The target is a DUF538 domain-containing protein from Mesangiospermae.

Target sequence: MSQQVIANHRENAEVYTDPVVCKQKSLELLKEINMPNGLLPLEDIVEVGRNPETGFVWLKQNKAKEHKFKKIGKLVWYDTEVTAFVEDRRMKKLTGVKSKEILIWVTLSDITISDPESKKISFGTPTGLSRSFPVSAFEEEEEEEKEEKEEEKK

Starting binder sequence: SEEDQIEQLELIIQALKIKIEQVEEVLERGGREEGEELMEKIEDELDDAFEEYVEEKEEEGEDEEFEIFIRIIEMIIEVFKAVLKEIVKSYQ

A model of the two together, with the target as the first chain:
Amino acid sequence: MSQQVIANHRENAEVYTDPVVCKQKSLELLKEINMPNGLLPLEDIVEVGRNPETGFVWLKQNKAKEHKFKKIGKLVWYDTEVTAFVEDRRMKKLTGVKSKEILIWVTLSDITISDPESKKISFGTPTGLSRSFPVSAFEEEEEEEKEEKEEEKK
Amino acid sequence: SEEDQIEQLELIIQALKIKIEQVEEVLERGGREEGEELMEKIEDELDDAFEEYVEEKEEEGEDEEFEIFIRIIEMIIEVFKAVLKEIVKSYQ
């Protein structure tokens, strides 16, 4: 399924396969669309593609990953292929991402920051249900408390 | 918060409806035995997830409102299981 959509958008796309470059490009993408830098915490990215004409992006990794966003206690699952159509502050028709809602994994299809001043980011399902969280919950978490305070002087 | 809990319940109910559709599809393509197998797997997964959730929240020291929320979730699971069993049972 996603491989066919990726193939359809590969022409005229920027495609990267070096793991270091892939991680860098994923972070550049998030910054360009004004999304928090920890939104896609994928570490083993083996391919990143972006079609500037259609807004289609894809990220491939060797194996699916579960990531816990500590500030909100939310467990999110990222498949081996994550795809979306991106705009400023929005990822549409998202595939390959699920969140654990108490009992069950729920497919996510949209990520949106409607009002940047609200500091809220919303995750929507294919049926139109959504939940909102502080944007700060999706900013880098690996530098635990010791060094983060010193870096905020900029 | 109560608003956050309502949003979570809505998402759970929607996801459970999708699970019903999945069982119905398996029944149609693979018959009763395959449908029962999927049903039992789903029920086991829900029971395990519910137990895990309750254990996590007990560590947070929840109160009376949490107990009510847990009972609501438990009732939703029981209703879902009953509905799913009837769908599989009525398949002929």
């Amino acid at each position: 399924m996603s491989q066919q959509v990726i193939a359809n958008h590969r022409e005229n796309a920027e495609v990267y396969t070096d793991p270091v470059v892939c991680k860098q490009k994923s972070l550049e993408l998030l910054k360009e669309i004004n999304m928090p830098n920890g939104l896609l915490p994928l570490e083993d990215i083996v391919e990143v593609g972006r079609n500037p004409e259609t807004g289609f992006v894809w990220l491939k990794q060797n194996k699916a990953k579960e990531h816990k966003f500590k500030k909100i206690g939310k467990l999110v699952w990222y498949d081996t292929e994550v795809t979306a159509f991106v705009e400023d502050r929005r990822m549409k028709k998202l595939t390959g991402v699920k969140s654990k809602e108490i009992l069950i994994w729920v497919t996510l299809s949209d990520i949106t920051i409607s009002d940047p001043e609200s500091k809220k980011i919303s995750f929507g399902t294919p049926t139109g249900l959504s939940r909102s969280f502080p944007v700060s919950a999706f900013e880098e978490e690996e530098e635990e408390e010791k060094e983060e305070k010193e870096e905020e002087k900029k | 918060s109560e608003e956050d809990q309502i949003e979570q319940l809505e998402l759970i109910i929607q996801a459970l409806k999708i699970k019903i559709e999945q069982v119905e599809e398996v029944l149609e393509r693979g018959g009763r035995e395959e449908g029962e197998e999927l049903m039992e797997k789903i029920e086991d997964e829900l029971d395990d997830a519910f137990e895990e959730y309750v254990e996590e929240k007990e560590e947070e020291g929840e109160d009376e409102e949490f107990e009510i929320f847990i009972r609501i979730i438990e009732m939703i699971i029981e209703v879902f299981k009953a509905v799913l069993k009837e769908i599989v049972k009525s398949y002929q």

All structures here are computed, and their consequences for binding are predictions that no experiment has checked.

What happens if we change the binder's Gln8 to Ser in helix 1 and Ala49 to Gly in helix 2? The pair is computed to be strongly favorable and gives us the current lead. The starting binder has no reliable placement on the target. Now Ser8 hydrogen-bonds to target Glu101 and Arg131 and rests against Ile102, while Gly49 grazes target Lys100, Ile102 and Leu103. Both edits shrink a residue, which may let the helices approach more closely, though neither can be credited alone.

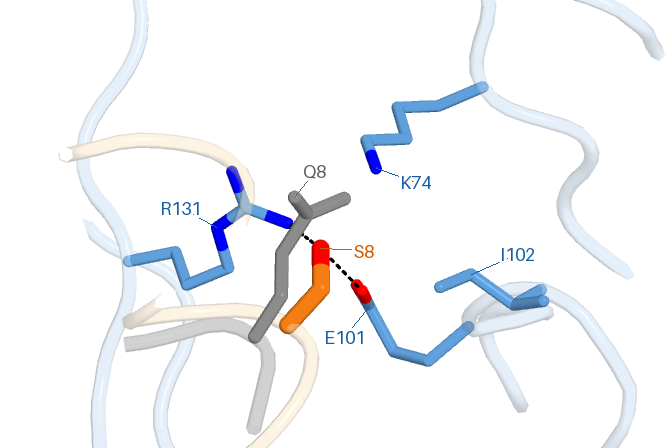
Gln8 to Ser, with the old side chain in gray, the new one in orange, and target Lys74, Glu101, Ile102 and Arg131 in blue. Dashes in these pictures mark polar contacts in a single prediction; the text counts only contacts that most of the models share.

How does the current lead respond to Glu10 to Ser and Lys19 to Ser, both in helix 1? This round is computed to be strongly unfavorable, leaving no dependable pose. Glu10 only brushes target Leu129, whereas Lys19 lies against target Ile104. Serine lacks lysine's long hydrocarbon stem and is a weaker helix former, so lost packing and a looser helix are both plausible causes.

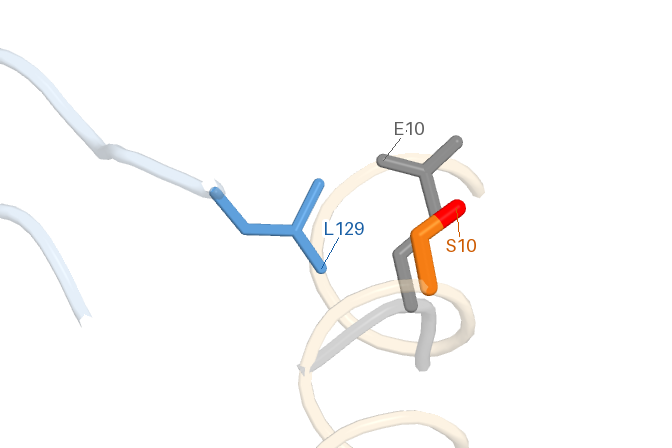
Glu10 to Ser on the binder, beside target Leu129.

What about Glu7 to Asp in helix 1, with Phe69 to Met in helix 3? The computed effect is very unfavorable. Asp7 still touches target Arg131 but loses the salt bridge that glutamate makes, presumably because it is one carbon shorter. Met69 only skims target Ile102, where the phenylalanine ring sits snugly. Either loss could matter.

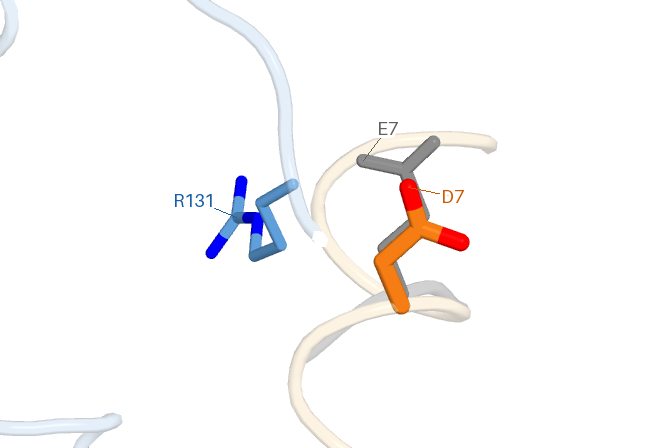
Glu7 to Asp, shown with target Arg131.

And if the edits are Glu7 to Met and Ile18 to Met, both in helix 1? Together they are computed to be roughly neutral, so the current lead stays. Met7 lies along target Arg131 without a salt bridge, while binder Asp4 gains a backbone hydrogen bond with that arginine. Met18 grazes target Pro126, where Ile18 has no lasting contact. The salt bridge at position 7 therefore seems dispensable, at least with these new contacts in place.

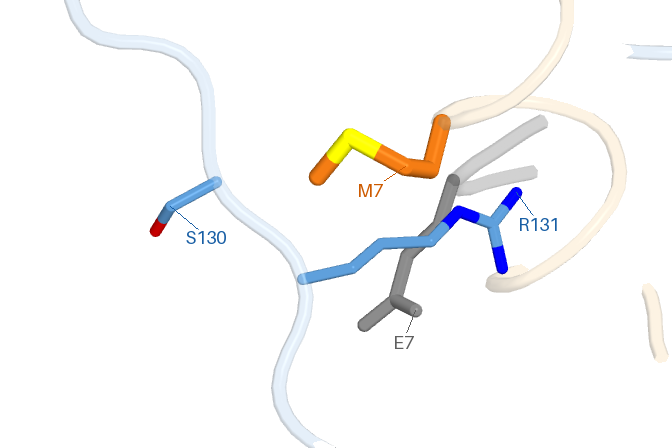
Glu7 to Met, near target Ser130 and Arg131.

What follows from Gln14 to Met in helix 1 and Leu46 to Phe in helix 2? The result is computed to be highly unfavorable, and the binder can no longer be placed with confidence. Gln14 hydrogen-bonds to target Thr125 and Thr127 and leans on Leu129, and methionine lacks its amide. Leu46 fits against target Leu103 and Ile104, where a rigid ring may be too bulky.

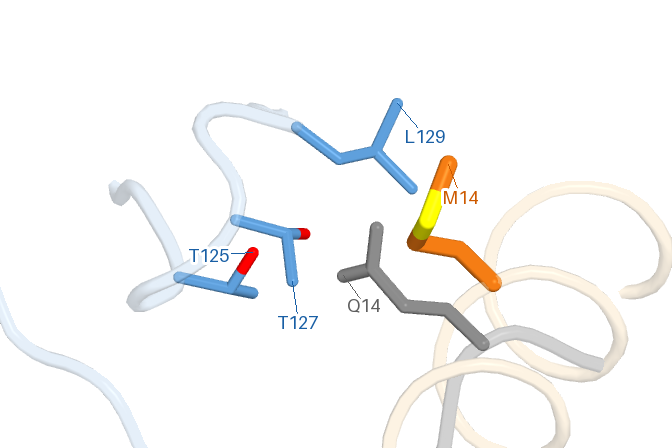
Gln14 to Met, with target Thr125, Thr127 and Leu129.

Where do Gln14 to Ile and, in helix 2, Tyr53 to Val take us? They too are computed to be strongly unfavorable, with no trustworthy pose. Isoleucine's side chain cannot hydrogen-bond to the target threonines, and valine may fall short of target Ile102, which Tyr53 reaches. Both replacements also branch near the backbone, a shape less suited to helices.

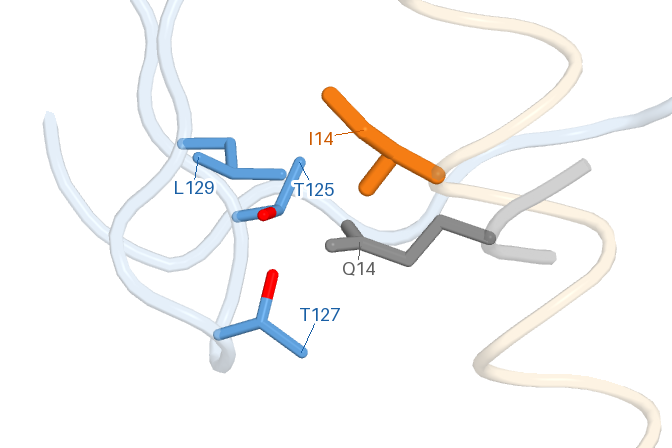
Gln14 to Ile, alongside target Thr125, Thr127 and Leu129.

How do the same positions take Gln14 to Val and Tyr53 to Phe? Again the combination is computed to be very unfavorable, and the binding arrangement becomes uncertain. Phenylalanine keeps a ring that could meet target Ile102, so suspicion falls on losing glutamine's reach and polarity. Still, a role for the tyrosine hydroxyl cannot be excluded.

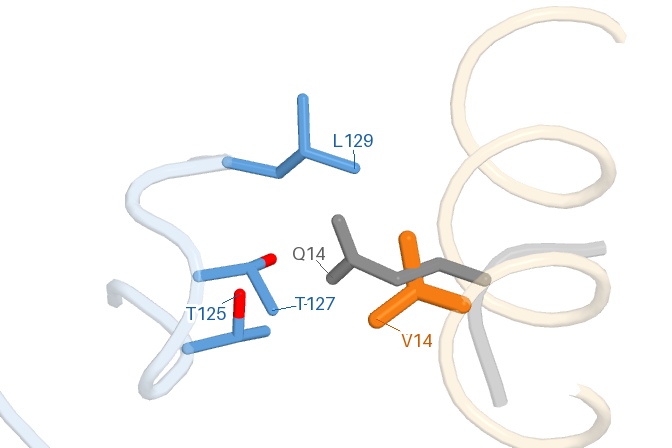
Gln14 to Val, facing target Thr125, Thr127 and Leu129.

What would you expect from Leu11 to Asn in helix 1 and Phe50 to Leu in helix 2? These edits are computed to be strongly unfavorable, and no convincing complex emerges. Leu11 nestles among target Glu101, Val106, Leu129 and Arg131, whose hydrocarbon portions probably suit leucine better than a polar amide. Shrinking Phe50 may also uncover target Leu103.

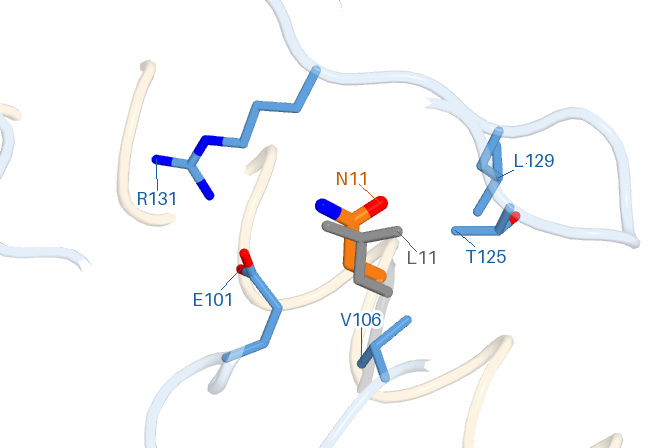
Leu11 to Asn, among target Glu101, Val106, Thr125, Leu129 and Arg131.

What if Gln14 to Val is paired with Asp4 to Glu, near the start of helix 1? The outcome is computed to be highly unfavorable, with the binder's position unresolved. Asp4 forms a salt bridge with target Arg131, and glutamate keeps that charge on a longer arm. Every round replacing Gln14 has lost the pose, which suggests that its contacts with the target threonines matter, although it is never edited alone.

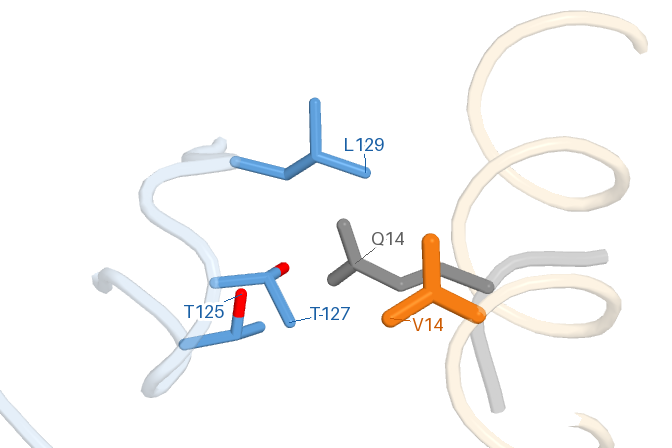
Gln14 to Val, with target Thr125, Thr127 and Leu129 nearby.

How do Ile12 to Arg in helix 1 and Tyr53 to Met fare? Their computed effect is strongly unfavorable, and a reliable placement is lost. Ile12 sits against the target's hydrophobic run of Ile102, Leu103 and Ile104, where burying arginine's charge would likely be costly. Methionine meanwhile removes the flat ring that Tyr53 offers target Ile102.

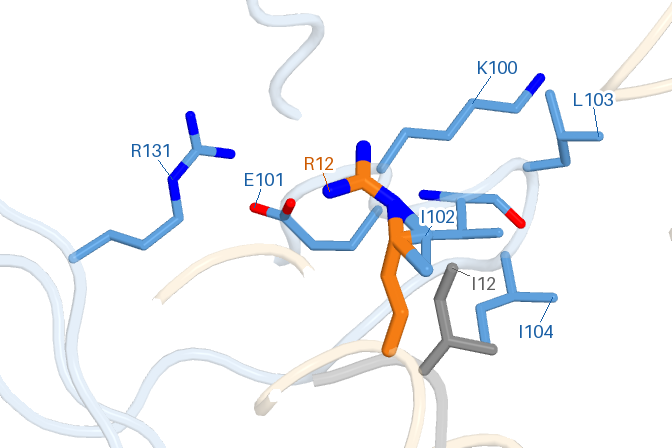
Ile12 to Arg, beside target residues Lys100 through Ile104 and Arg131.

What comes of Asp4 to Gln together with Gly49 to Met? This pair is computed to be very unfavorable. Gln4 trades a salt bridge with target Arg131 for a glancing touch. Met49 presses on target Lys100, Leu103, Ile104 and Trp105, where glycine makes only faint contact, but binder Ile12 loses target Ile104. The added bulk may displace existing packing, though the missing charge could also be responsible.

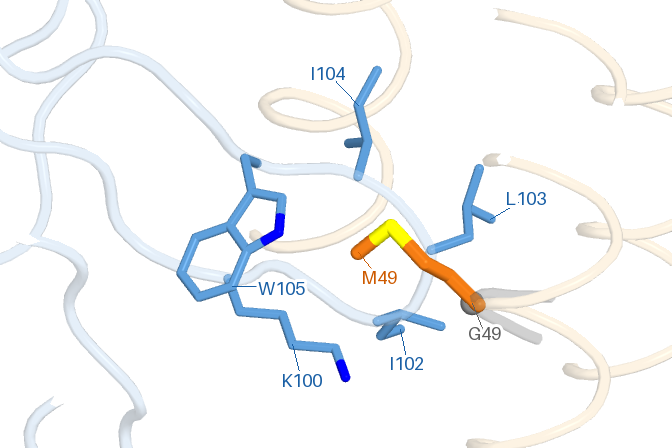
Gly49 to Met, with target Lys100, Ile102, Leu103, Ile104 and Trp105.

And Asp4 to Trp with Glu10 to Val? The round is computed to be strongly unfavorable and yields no credible pose. Tryptophan cannot reproduce Asp4's salt bridge with target Arg131. Glu10 hardly meets target Leu129, so any cost there may come from altered charge or helix stability.

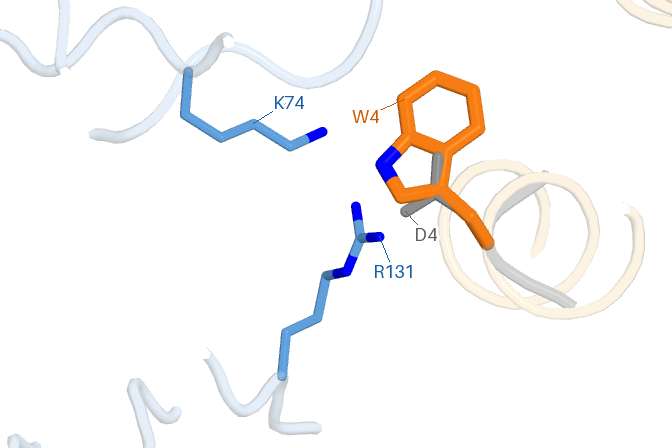
Asp4 to Trp, overlaid on the earlier design's pose, with target Lys74 and Arg131.

What do Ser8 to Glu and, in helix 2, Glu45 to Gln do? They are computed to be highly unfavorable, leaving the complex ill defined. Ser8 hydrogen-bonds to target Glu101 and Arg131, and glutamate would bring extra length and a like charge close to Glu101. That seems the likelier problem, since Glu45 merely brushes target Leu103, but the two edits are not separated.

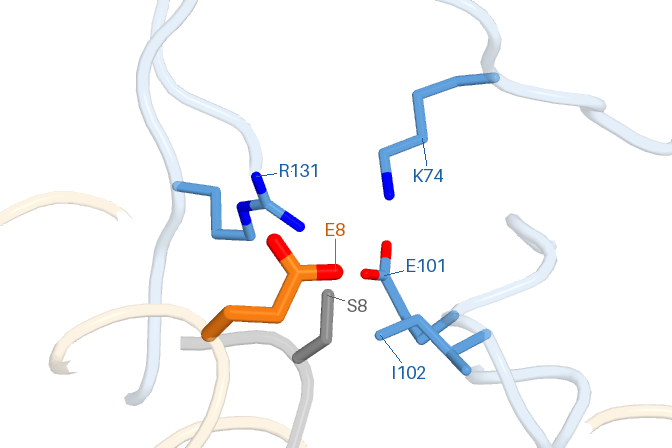
Ser8 to Glu, near target Lys74, Glu101, Ile102 and Arg131.

How does helix 1 take Leu11 to Met and Ile12 to Leu? The change is computed to be unfavorable. Met11 keeps leucine's partners and adds target Thr125 and Ser130, while Leu12 still meets target Ile102, Leu103 and Ile104. Binder Leu16, however, loses target Ile104. Both positions remain hydrophobic, so exact shape appears to matter too.

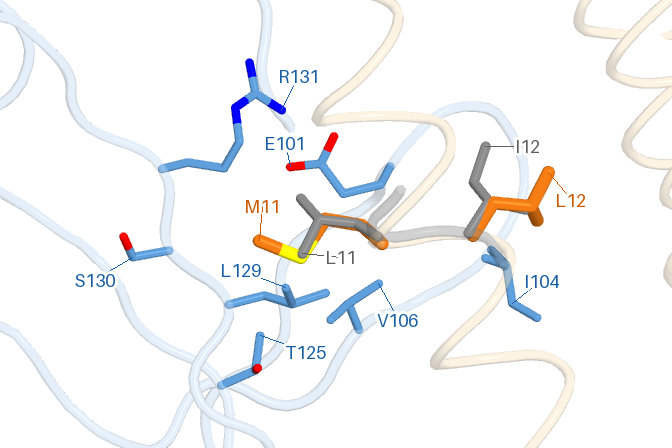
Leu11 to Met and Ile12 to Leu, with target residues including Glu101, Ile104, Val106, Leu129 and Arg131.

What would you predict for Ile18 to Gln in helix 1 and Ile77 to Lys in helix 3? The pair is computed to be strongly favorable, and both edits join Ser8 and Gly49 in the current lead. Gln18 lightly touches target Thr127, whereas Ile18 has no persistent partner, and Lys77 rests on target Leu103 as isoleucine does. These contacts do not explain so large a gain. Polar groups may suit partly exposed positions better, but that is conjecture.

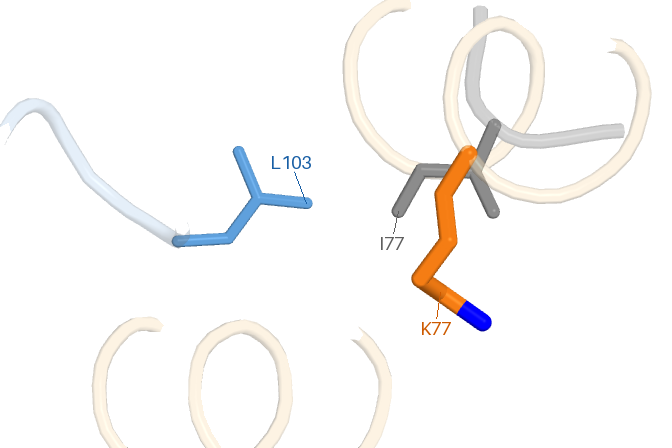
Ile77 to Lys on the binder, next to target Leu103.

Building on that design, what is the effect of Ser8 to Thr and Leu16 to Ala, both in helix 1? It is computed to be unfavorable. Thr8 keeps the hydrogen bond to target Arg131 and meets Ile102, but loses the bond to Glu101. Ala16 scarcely reaches target Ile104, which Leu16 covers. Binder Ile12 also loses target Leu103, and binder Leu46 loses target Ile104, suggesting a shift across the hydrophobic patch.

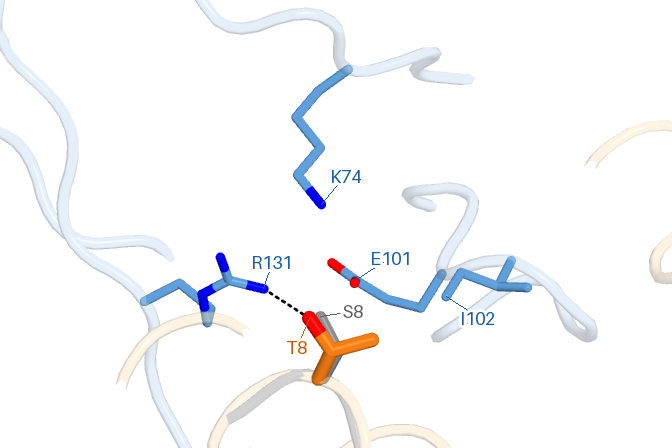
Ser8 to Thr, with target Lys74, Glu101, Ile102 and Arg131.

What happens with Ile12 to Tyr and Leu46 to Phe? The two rings are computed to be strongly unfavorable. Both keep their hydrophobic partners, though position 12 loses target Glu101. Binder Ser8 and Leu9 gain contact with target Ile102, and binder Tyr53 with target Leu103, yet binder Leu16 and Lys77 part from target Ile104 and Leu103, respectively. The larger side chains seem to rearrange the fit at a net cost.

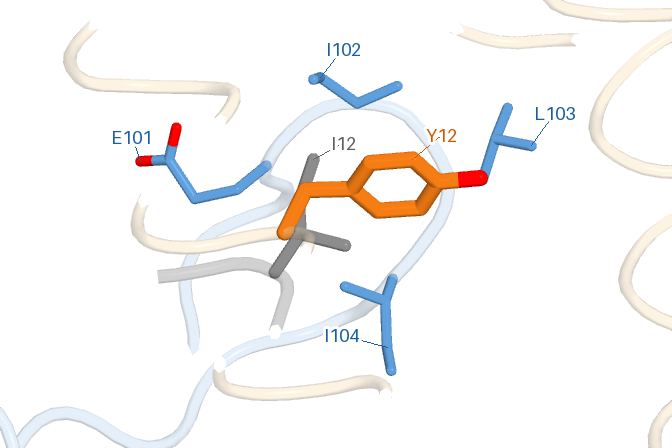
Ile12 to Tyr, against target Glu101, Ile102, Leu103 and Ile104.

How about Ala15 to Gly in helix 1, with Tyr53 to Phe? This combination is computed to be unfavorable. Phe53 keeps tyrosine's contact with target Ile102, but Gly15 lacks the methyl group that rests on target Ile104. Binder Ile12 loses target Leu103 and Ile104, and binder Leu46 also loses the latter. A new hydrogen bond from binder Glu45 to the backbone of target Trp105 apparently does not compensate. Glycine may leave a gap or loosen the helix, though its effect is not isolated.

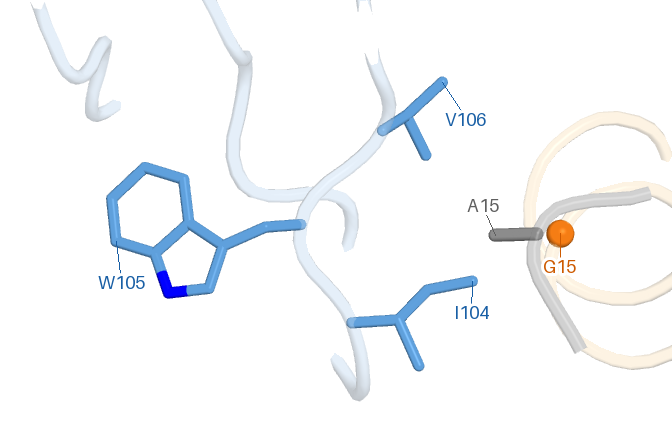
Ala15 to Gly, near target Ile104, Trp105 and Val106.

Which design, then, comes out best? It carries Gln8 to Ser, Ile18 to Gln, Ala49 to Gly and Ile77 to Lys. Together these are computed to be strongly favorable relative to the start, with a confidently modeled interface.

Final binder sequence: SEEDQIESLELIIQALKQKIEQVEEVLERGGREEGEELMEKIEDELDDGFEEYVEEKEEEGEDEEFEIFIRIIEMIKEVFKAVLKEIVKSYQ

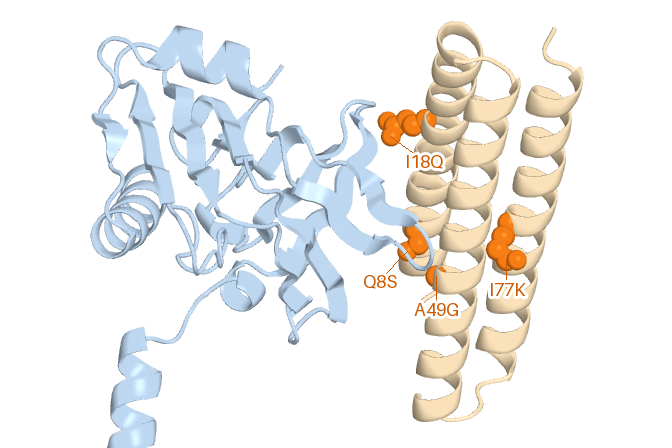
The whole final complex, with the target in pale blue, the binder in pale orange and the side chains that differ from the start as orange spheres.

So what does this target want from a binder? The predictions favor a closely fitted hydrophobic surface around the target's loop residues Ile102 and Leu103 and the adjoining strand residue Ile104. Binder Ile12 spans that run. Binder Tyr53, Phe69 and Ile73 meet target Ile102; binder Leu46, Phe50, Ile73 and Lys77 meet target Leu103; and binder Ala15, Leu16, Lys19 and Leu46 meet target Ile104. Nearby, binder Leu11 supplies a nonpolar side chain against target Val106 and Leu129.

Around that core, the predictions favor a small hydrogen-bonding serine at binder position 8, facing target Glu101 and Arg131. Binder Asp4 and Glu7 form salt bridges with that arginine, though methionine at 7 is tolerated in one pairing, and binder Glu56 pairs with target Lys68. Binder Gln14 appears worth keeping, although in the final model it rests against target Thr127 and Leu129 without its earlier hydrogen bonds. The favored design also has glycine at 49 and long polar side chains at 18 and 77.

Because the edits come in pairs, the cautions about single positions are inferences. The predictions argue against added bulk at binder positions 8, 12, 46 and 49, polar or charged groups at 11 and 12, and trimming the side chains that surround target Ile102, Leu103 and Ile104.